The target is a pentapeptide repeat-containing protein from Tenacibaculum lutimaris, or possibly one domain of it. The site lies toward the C-terminal end of the sequence and takes in a β-strand, nearby loops and a short helix.

Target sequence: YTFVANFEDFVIFKDCTFEQKAMFKYSDFEKNTDFSGSKFKGDSTFKYAKFNRGISFKNTLFEEPSTFKYANFKRYVSFENSVFNESAIFKYTDFKDGVSFRNVKFEEDLNIKYTKVSGEFDITGMEVAFDIDSKYTKINGKSFNKHLLKK

The binder is a nanobody (VHH), which starts as: QVQLVESGGGSVQAGGSLRLSCVASGDTSRIKILGWFRQAPGKEREGVAALFLFIDGTYYADSVKGRFTVSLDNAKNTVYLQMNSLKPEDTALYYCAAAVRVIVLPGGRFSYSYWGQGTQVTVSA

Predicted complex (target, then binder):
């Protein structure tokens, strides 16, 4: 089932386990949000979610397919040290104040098609086991290829 | 597992050309990056050229741009390094390398899991 929620205060799901599907589709997070250390054992979706402040997904495990399609991150986002065991979709995601994928392991496909990043885009130590779809990705106005190859 | 075997090294006078070949075998369908590296005596190994298959991109070190060309023949699982206008400074042991995962390292480098034995290129004045 799907939850549509407005979270008007700090959201702390630190070290939580989501045993079933995690459905945050269309949710609006008005304050800082913390999912760090959490495990998503079922499918997870943040499709169309709005994060108006900073958010952490540090040290998070996504065991099933995850999507952030059309999500809007107005402030800094960290996925540092996280693991995505299945496909990870960031298609049409807007990172308006930087994102870190430092030491993230994508064990299947990574989709960043049409992803937009303004600010930091840290992929140091990032691993992708299969395919990266980076068509029309923009990192501070440059394509993913130019960013990856430092051109 | 991926095995890489280089060939085509040799001696040539400055201004000459050589074409190196690297035949890949084994689980080649998962290769994401094919790179050429070289190591001159007393120097650190350096990247020369690479094919980034997952983004259809190429890389050339500044010292070889315009002179070297990297290419792939998928039917033969063979990557080539065409080396033109060779200089004595190009003298080195040349290695072929492959990555089956995209692992991004500091300084815009990539991790390579499979390496060939190397082929010697010697350019005399």
């Amino acid at each position: 089932y799907t939850f549509v929620a407005n979270f008007e205060d700090f959201v702390i799901f630190k070290d939580c386990t989501f045993e079933q599907k995690a459905m945050f589709k269309y949710s609006d997070f008005e304050k800082n949000t913390d999912f760090s250390g959490s495990k998503f054992k079922g499918d997870s979706t943040f499709k169309y979610a709005k994060f108006n402040r900073g958010i952490s997904f540090k040290n998070t495990l996504f065991e099933e397919p995850s999507t952030f399609k059309y999500a809007n991150f107005k402030r800094y986002v960290s996925f540092e040290n996280s693991v995505f065991n299945e496909s990870a979709i960031f298609k049409y995601t807007d990172f308006k104040d930087g994102v870190s994928f430092r030491n993230v392991k994508f064990e299947e496909d990574l989709n960043i098609k049409y992803t937009k990043v303004s600010g930091e885009f840290d992929i140091t130590g990032m691993e992708v086991a299969f395919d990266i779809d980076s068509k029309y990705t923009k990192i501070n106005g440059k394509s993913f290829n130019k960013h990856l190859l430092k051109k | 597992q991926v095995q890489l075997v280089e060939s085509g090294g040799g001696s040539v006078q400055a201004g000459g050309s050589l074409r190196l070949s690297c035949v890949a075998s084994g689980d080649t369908s998962r290769i994401k990056i094919l790179g050429w590296f070289r190591q001159a005596p007393g120097k650190e190994r350096e990247g020369v050229a690479a094919l980034f298959l997952f983004i259809d991109g190429t890389y050339y070190a500044d010292s070889v741009k315009g002179r070297f060309t990297v290419s792939l023949d998928n039917a033969k699982n063979t990557v080539y390094l065409q080396m033109n206008s060779l200089k004595p400074e190009d003298t080195a042991l040349y290695y072929c390398a492959a990555a089956v995962r995209v692992i991004v390292l500091p300084g815009g480098r990539f991790s390579y899991s499979y390496w060939g034995q190397g082929t010697q290129v010697t350019v005399s004045a």

All structures and binding effects described here come from computation, and none is measured. Numbering runs sequentially along each chain, without an antibody scheme.

In the starting design, binder Val102 and Val104 in CDR3 pair backbone to backbone with target Gly125, Met126 and Val128. Binder Phe52, Phe54 and Ile55 in CDR2, along with Phe110 in CDR3, lie against the helix. Each mutant is made from the best design so far, the incumbent, and compared with it.

## Arg30→Asn

Arg30→Asn in CDR1 ranks lower than the starting design. The arginine only grazes target Phe130, yet with asparagine the complex cannot be modelled with confidence. So marginal a contact does not explain the loss, and Arg30 stays.

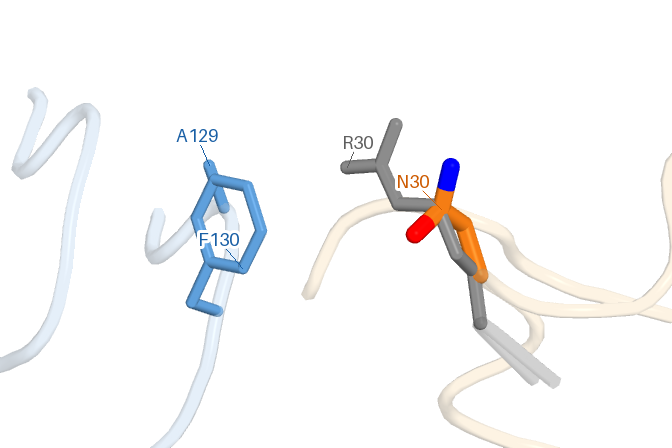
Arg30→Asn near target Ala129 and Phe130, with the old side chain in gray, the new one in orange and target residues in blue. Dashes in these pictures mark polar contacts in a single prediction; the text goes by what most predictions agree on, which may be fewer bonds.

## Gly57→Asp

Gly57→Asp in CDR2 is predicted to strengthen binding greatly. Glycine has no stable contact here, whereas aspartate hydrogen-bonds to target Asn145, rests against Leu149 and forms a salt bridge with Lys151. A short acidic side chain appears to fill unused space within reach of polar partners. This mutant becomes the incumbent.

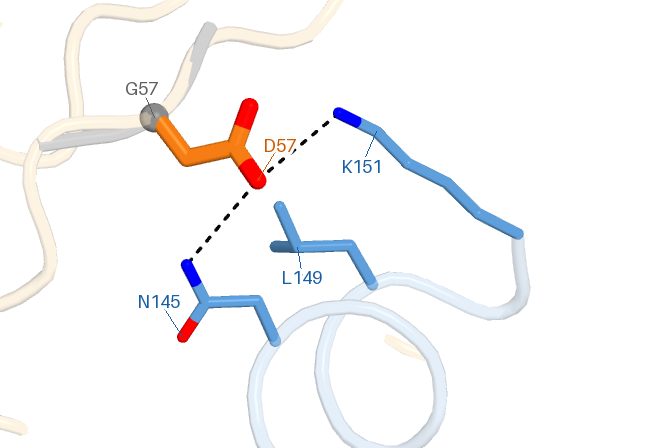
Gly57→Asp with target Asn145, Leu149 and Lys151.

## Arg101→Phe

With Arg101→Phe in CDR3, predicted affinity is lower. Arginine forms salt bridges with target Glu107 and Glu127 and lies against Ala129, while phenylalanine retains only the Ala129 contact. The likely cost is the loss of a positive charge facing an acidic patch, and the mutation is dropped.

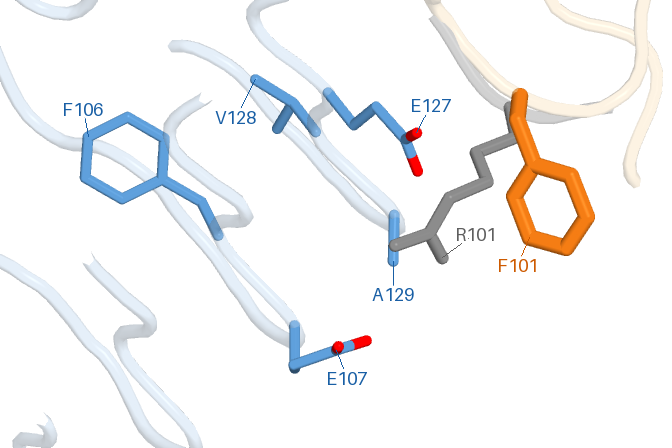
Arg101→Phe among target Phe106, Glu107, Glu127, Val128 and Ala129.

## Ile103→Phe

Ile103→Phe in CDR3 ranks about level with the incumbent. The ring keeps isoleucine's contact with target Glu127 and also reaches Gly125, while binder Asp57 loses its hydrogen bond to target Asn145. These changes may offset each other, or extra bulk here may count for little. Ile103 is retained.

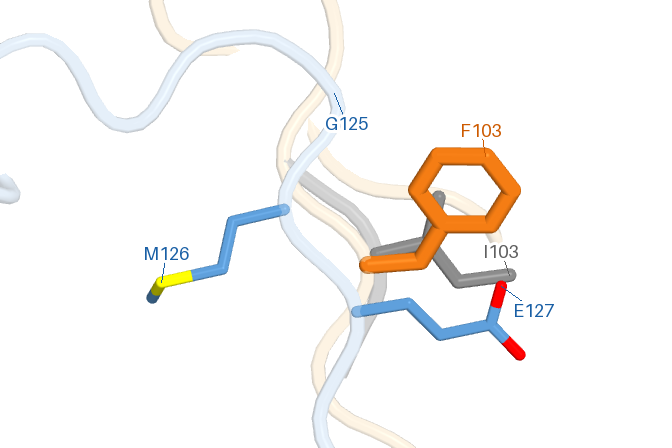
Ile103→Phe beside target Gly125, Met126 and Glu127.

## Val100→Lys/Gly108→Leu

The CDR3 mutant Val100→Lys/Gly108→Leu is superior by the score, and both mutations are carried forward. Position 100 only brushes target Ala129 with either side chain. Gly108 hardly reaches target Leu148 and Lys150, but leucine settles against both, plus Ile123 and His147. Binder Gly107 also gains a backbone hydrogen bond to target Lys150, while binder Phe110 loses contact with target Leu149.

Filling the largely nonpolar space between Ile123 and the helix is a plausible source of the gain, but neither mutation is tested alone, so the credit cannot be assigned.

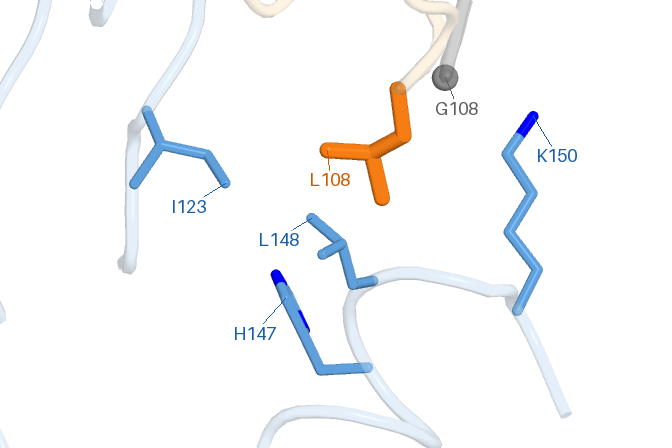
Gly108→Leu with target Ile123, His147, Leu148 and Lys150.

## Gly107→Glu

Gly107→Glu in CDR3 leaves predicted affinity essentially unchanged. Either residue hydrogen-bonds to target Lys150 through its backbone, and the glutamate adds no salt bridge. Placing an acid near a lysine does not ensure that they pair. The incumbent keeps Gly107.

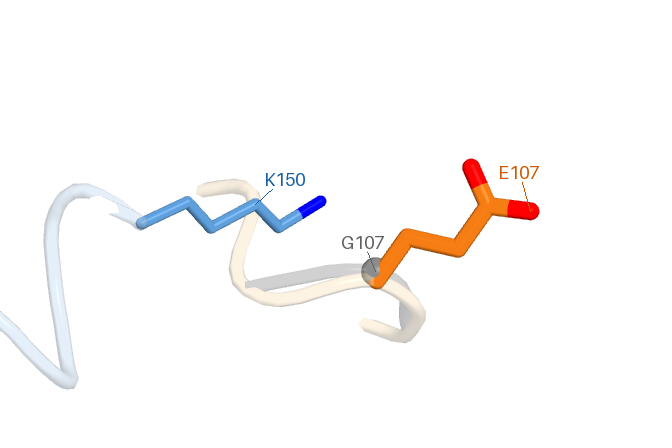
Gly107→Glu next to target Lys150.

## Ile55→Tyr

Ile55→Tyr in CDR2 is expected to reduce affinity sharply. Isoleucine sits against target Phe144 and Asn145, and its backbone hydrogen-bonds to Asn145. The mutant has no reliable predicted arrangement, so its contacts are unknown. Possibly the long aromatic side chain cannot fit where the backbone approaches the helix so closely. Ile55 stays.

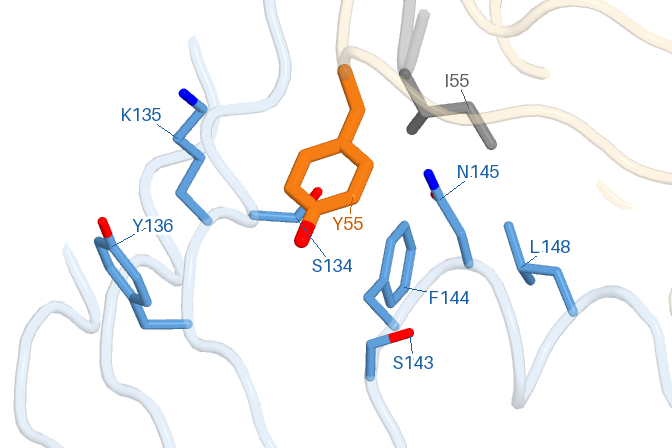
Ile55→Tyr amid target residues including Ser134, Tyr136, Phe144, Asn145 and Leu148.

## Pro106→Val

Pro106→Val in CDR3 ranks far lower and is discarded. Proline rests on target Thr124, whereas valine finds no lasting partner. The binder also loses the Asp57 salt bridge to target Lys151, the Gly107 hydrogen bond to Lys150 and the Leu108 contact with Ile123. New packing by binder Arg101 and Val104 does not compensate. Proline restricts the backbone, so it probably helps hold CDR3 in a shape that suits the site.

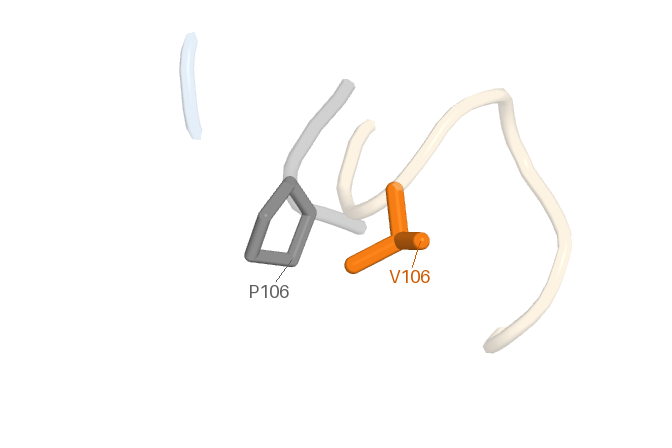
Pro106→Val with the old binder laid onto the new pose, and no target residue near enough to draw.

## Gly107→Asn/Phe110→Tyr

Together, Gly107→Asn/Phe110→Tyr in CDR3 are predicted to weaken binding greatly. Position 107 loses its backbone hydrogen bond and now only skims target Lys150. Position 110 trades packing against target Leu148 for a hydrogen bond to that residue's backbone, and binder Leu108 loses touch with target His147. This mutant alone cannot show which mutation is responsible, and neither is kept.

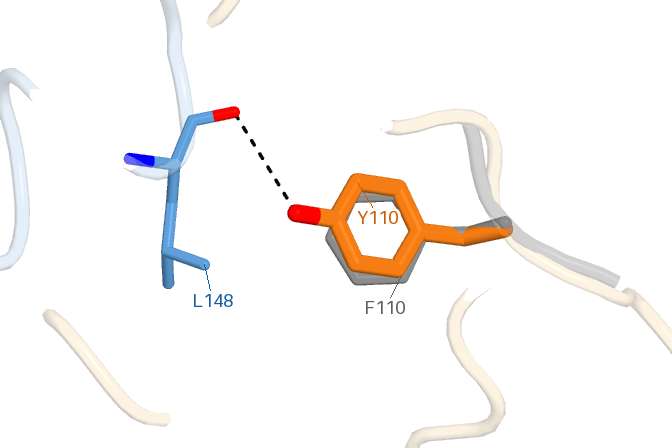
Phe110→Tyr in the double mutant, with target Leu148.

## Phe110→Tyr

On its own, Phe110→Tyr is also far inferior by the score. A hydrogen bond to the backbone of target Leu148 again replaces the packing contact. Binder Asp57 loses its salt bridge, Pro106 its contact with target Thr124, and Gly107 its bond to target Lys150. Accommodating the hydroxyl may shift the binder enough to disturb these contacts.

Tyrosine thus suffices for a large loss, though the effect of Asn107 alone stays unknown. Phe110 is retained.

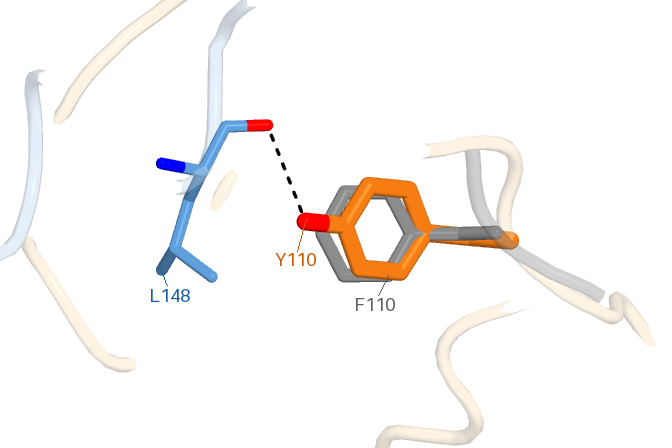
Phe110→Tyr as a single mutation, with target Leu148.

## Lys32→Asp

Predicted affinity is much lower with Lys32→Asp in CDR1. Lysine lies against target Phe130, while the aspartate mutant cannot be placed confidently on the target. Aspartate lacks the long aliphatic stem that can cover an aromatic ring, and it would bring negative charge near target Asp131. Either could contribute, and Lys32 stays.

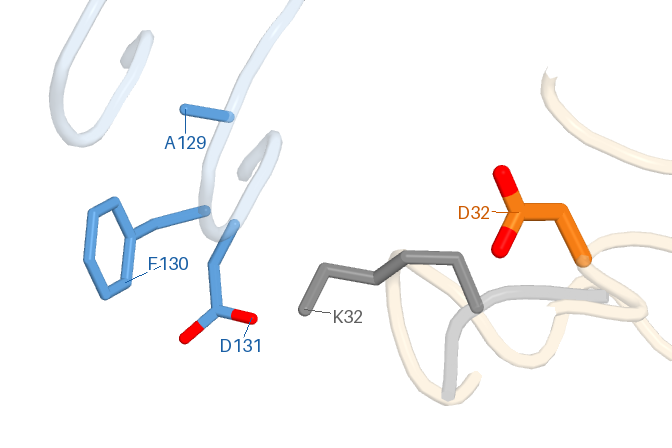
Lys32→Asp near target Ala129, Phe130 and Asp131.

## Val104→Ile

Val104→Ile in CDR3 is about equal by the score. Both residues touch target Ile123 and make main-chain hydrogen bonds with Gly125 and Met126. Both are also β-branched and well suited to a strand, which probably explains why the extra carbon makes little difference. The incumbent keeps valine.

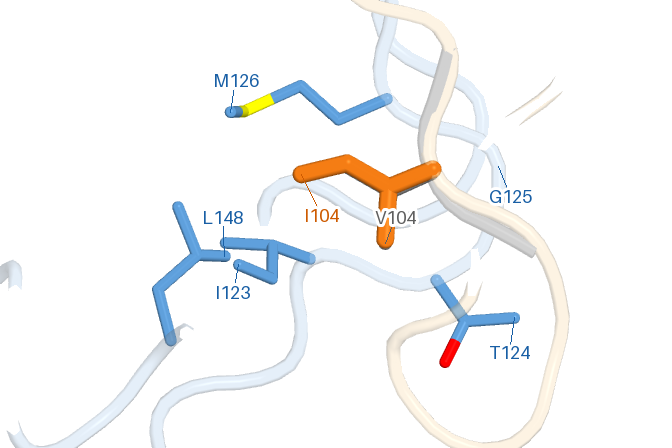
Val104→Ile with target Ile123, Thr124, Gly125, Met126 and Leu148.

## Phe52→Leu

Phe52→Leu in CDR2 ranks higher and gives a new incumbent. Leucine preserves the contact with target Leu149, and binder Tyr59 now reaches that residue too. The smaller side chain may let the binder close more snugly around Leu149. The gain comes despite the loss of the salt bridge from binder Asp57 to target Lys151, suggesting that this pairing is dispensable.

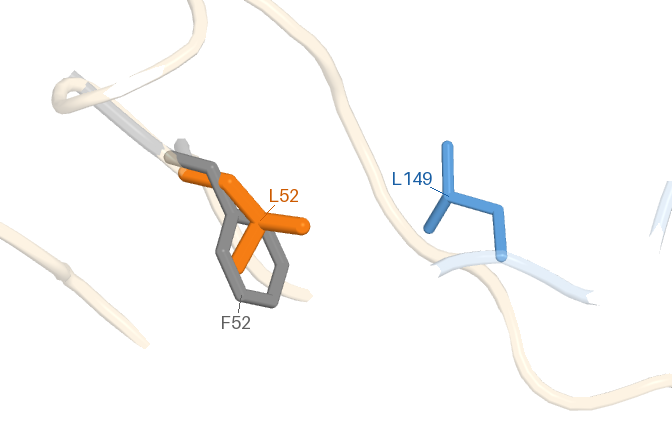
Phe52→Leu beside target Leu149.

## Phe54→Val/Leu108→Val

Phe54→Val/Leu108→Val, spanning CDR2 and CDR3, is expected to leave affinity about the same. Val54 keeps target Ile132 but no longer reaches Leu148. Val108 gives up target Ile123, His147 and Leu148, retains Lys150 and picks up Leu149, while binder Gly107 loses its hydrogen bond.

In return, binder Asp57 lies against target Asn145 and regains its salt bridge to Lys151, to which the backbone of binder Thr58 also bonds. These gains may balance the lost packing. Neither mutation is adopted.

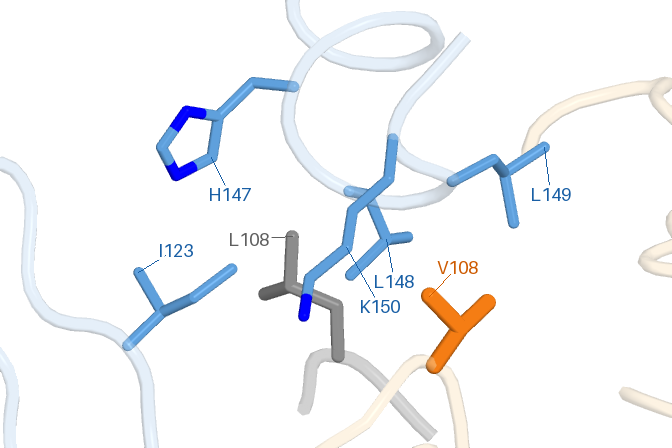
Leu108→Val with target Ile123, His147, Leu148, Leu149 and Lys150.

## Val102→Leu

Val102→Leu in CDR3 is expected to enhance affinity and is carried forward. Leucine keeps the backbone pairing with target Val128 and the contact with Ile132, and adds packing against Val128. Its longer reach seems to fill this hydrophobic spot better.

CDR1 adjusts as well. Binder Arg30 takes over from Lys32 in a salt bridge with target Asp131, and Lys32 gains a hydrogen bond to the backbone of target Ala129.

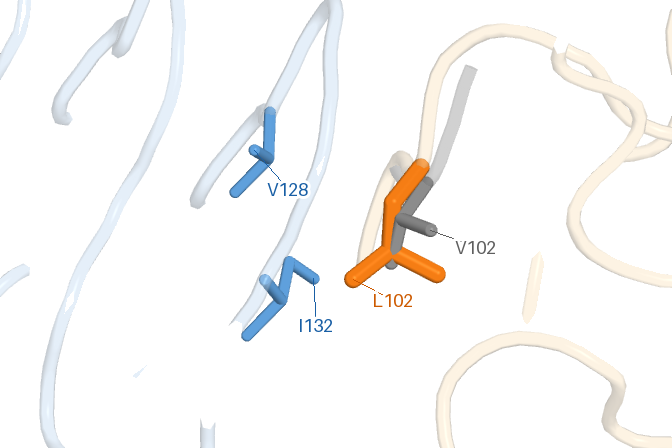
Val102→Leu with target Val128 and Ile132.

## Leu102→Arg

Leu102→Arg ranks far lower than the new incumbent. Leucine nestles against target Val128 and Ile132, but arginine yields no trustworthy model of the complex. Taken with the valine and leucine results, this suggests that the spot accepts a moderately larger hydrophobic group but not a long, charged one. Leu102 stays.

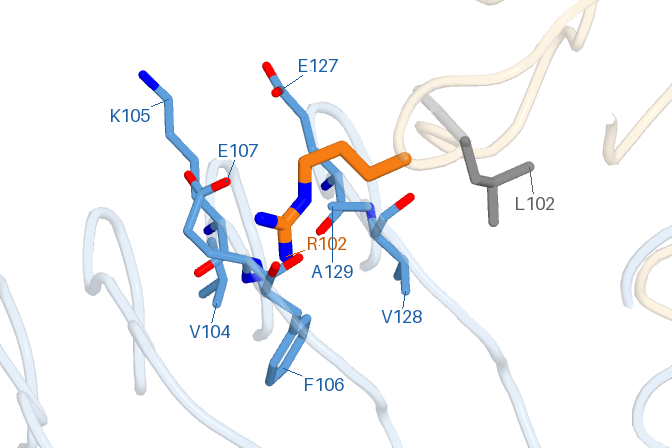
Leu102→Arg laid onto the earlier design's pose, near target residues including Phe106, Glu107, Glu127 and Val128.

## Phe110→Gly

Phe110→Gly in CDR3 is predicted to weaken binding severely and is rejected. In this incumbent the ring makes only glancing contact with target Leu148, and glycine has no consistent contact. Binder Lys32, Asp57 and Leu102 lose their packing against target Phe130, Leu149 and Val128, respectively, although binder Val104 gains contact with target Met126 and Leu148. Such scattered effects, also seen with tyrosine, suggest that phenylalanine helps position CDR3 and the binder around it.

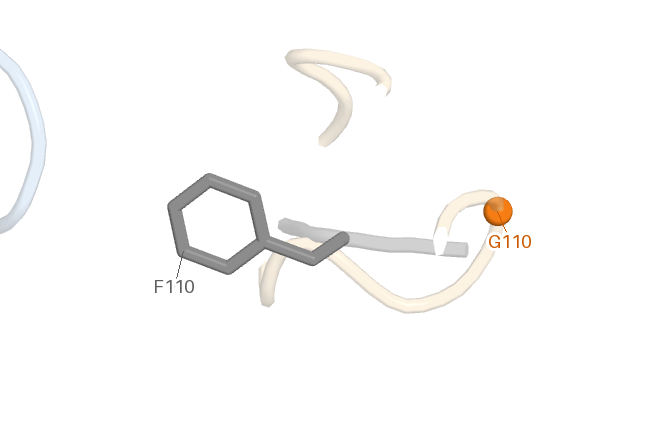
Phe110→Gly with the old binder superimposed on the new pose, and no target residue close enough to show.

## The resulting design and what the target favors

The best design carries Phe52→Leu/Gly57→Asp/Val100→Lys/Val102→Leu/Gly108→Leu. It ranks far higher than the start, and its interface is predicted with confidence.

Final sequence: QVQLVESGGGSVQAGGSLRLSCVASGDTSRIKILGWFRQAPGKEREGVAALLLFIDDTYYADSVKGRFTVSLDNAKNTVYLQMNSLKPEDTALYYCAAAKRLIVLPGLRFSYSYWGQGTQVTVSA

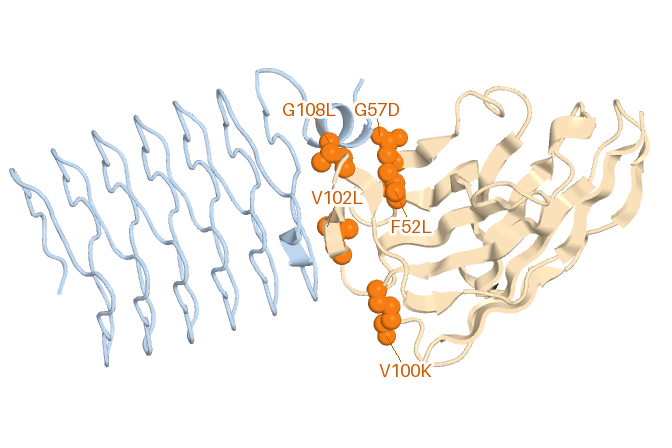
The whole final complex, with the target in pale blue, the binder in pale orange and side chains that differ from the start as orange spheres.

Along the target strand, the predictions favor a CDR3 that pairs through its backbone, with leucine at binder position 102 against target Val128 and Ile132, and valine or isoleucine at 104 against Ile123. Long, basic side chains suit the surroundings: binder Arg101 faces target Glu107 and Glu127, while binder Arg30 and Lys32 sit by target Phe130 and Asp131.

At the helix, they favor hydrophobic cover from binder Leu52, Phe54, Ile55 and Leu108, although valines at 54 and 108 together do about as well. A short acidic residue, Asp57, suits the position beside target Asn145 and Leu149. Binder Pro106 and Phe110 are worth preserving, probably for loop shape as much as for direct contact.

The predictions argue against removing the positive side chains at binder positions 30, 32 and 101, placing arginine at 102, or using tyrosine at 55 or 110. Extra bulk at 103 or 104 and an acid at 107 bring no expected benefit.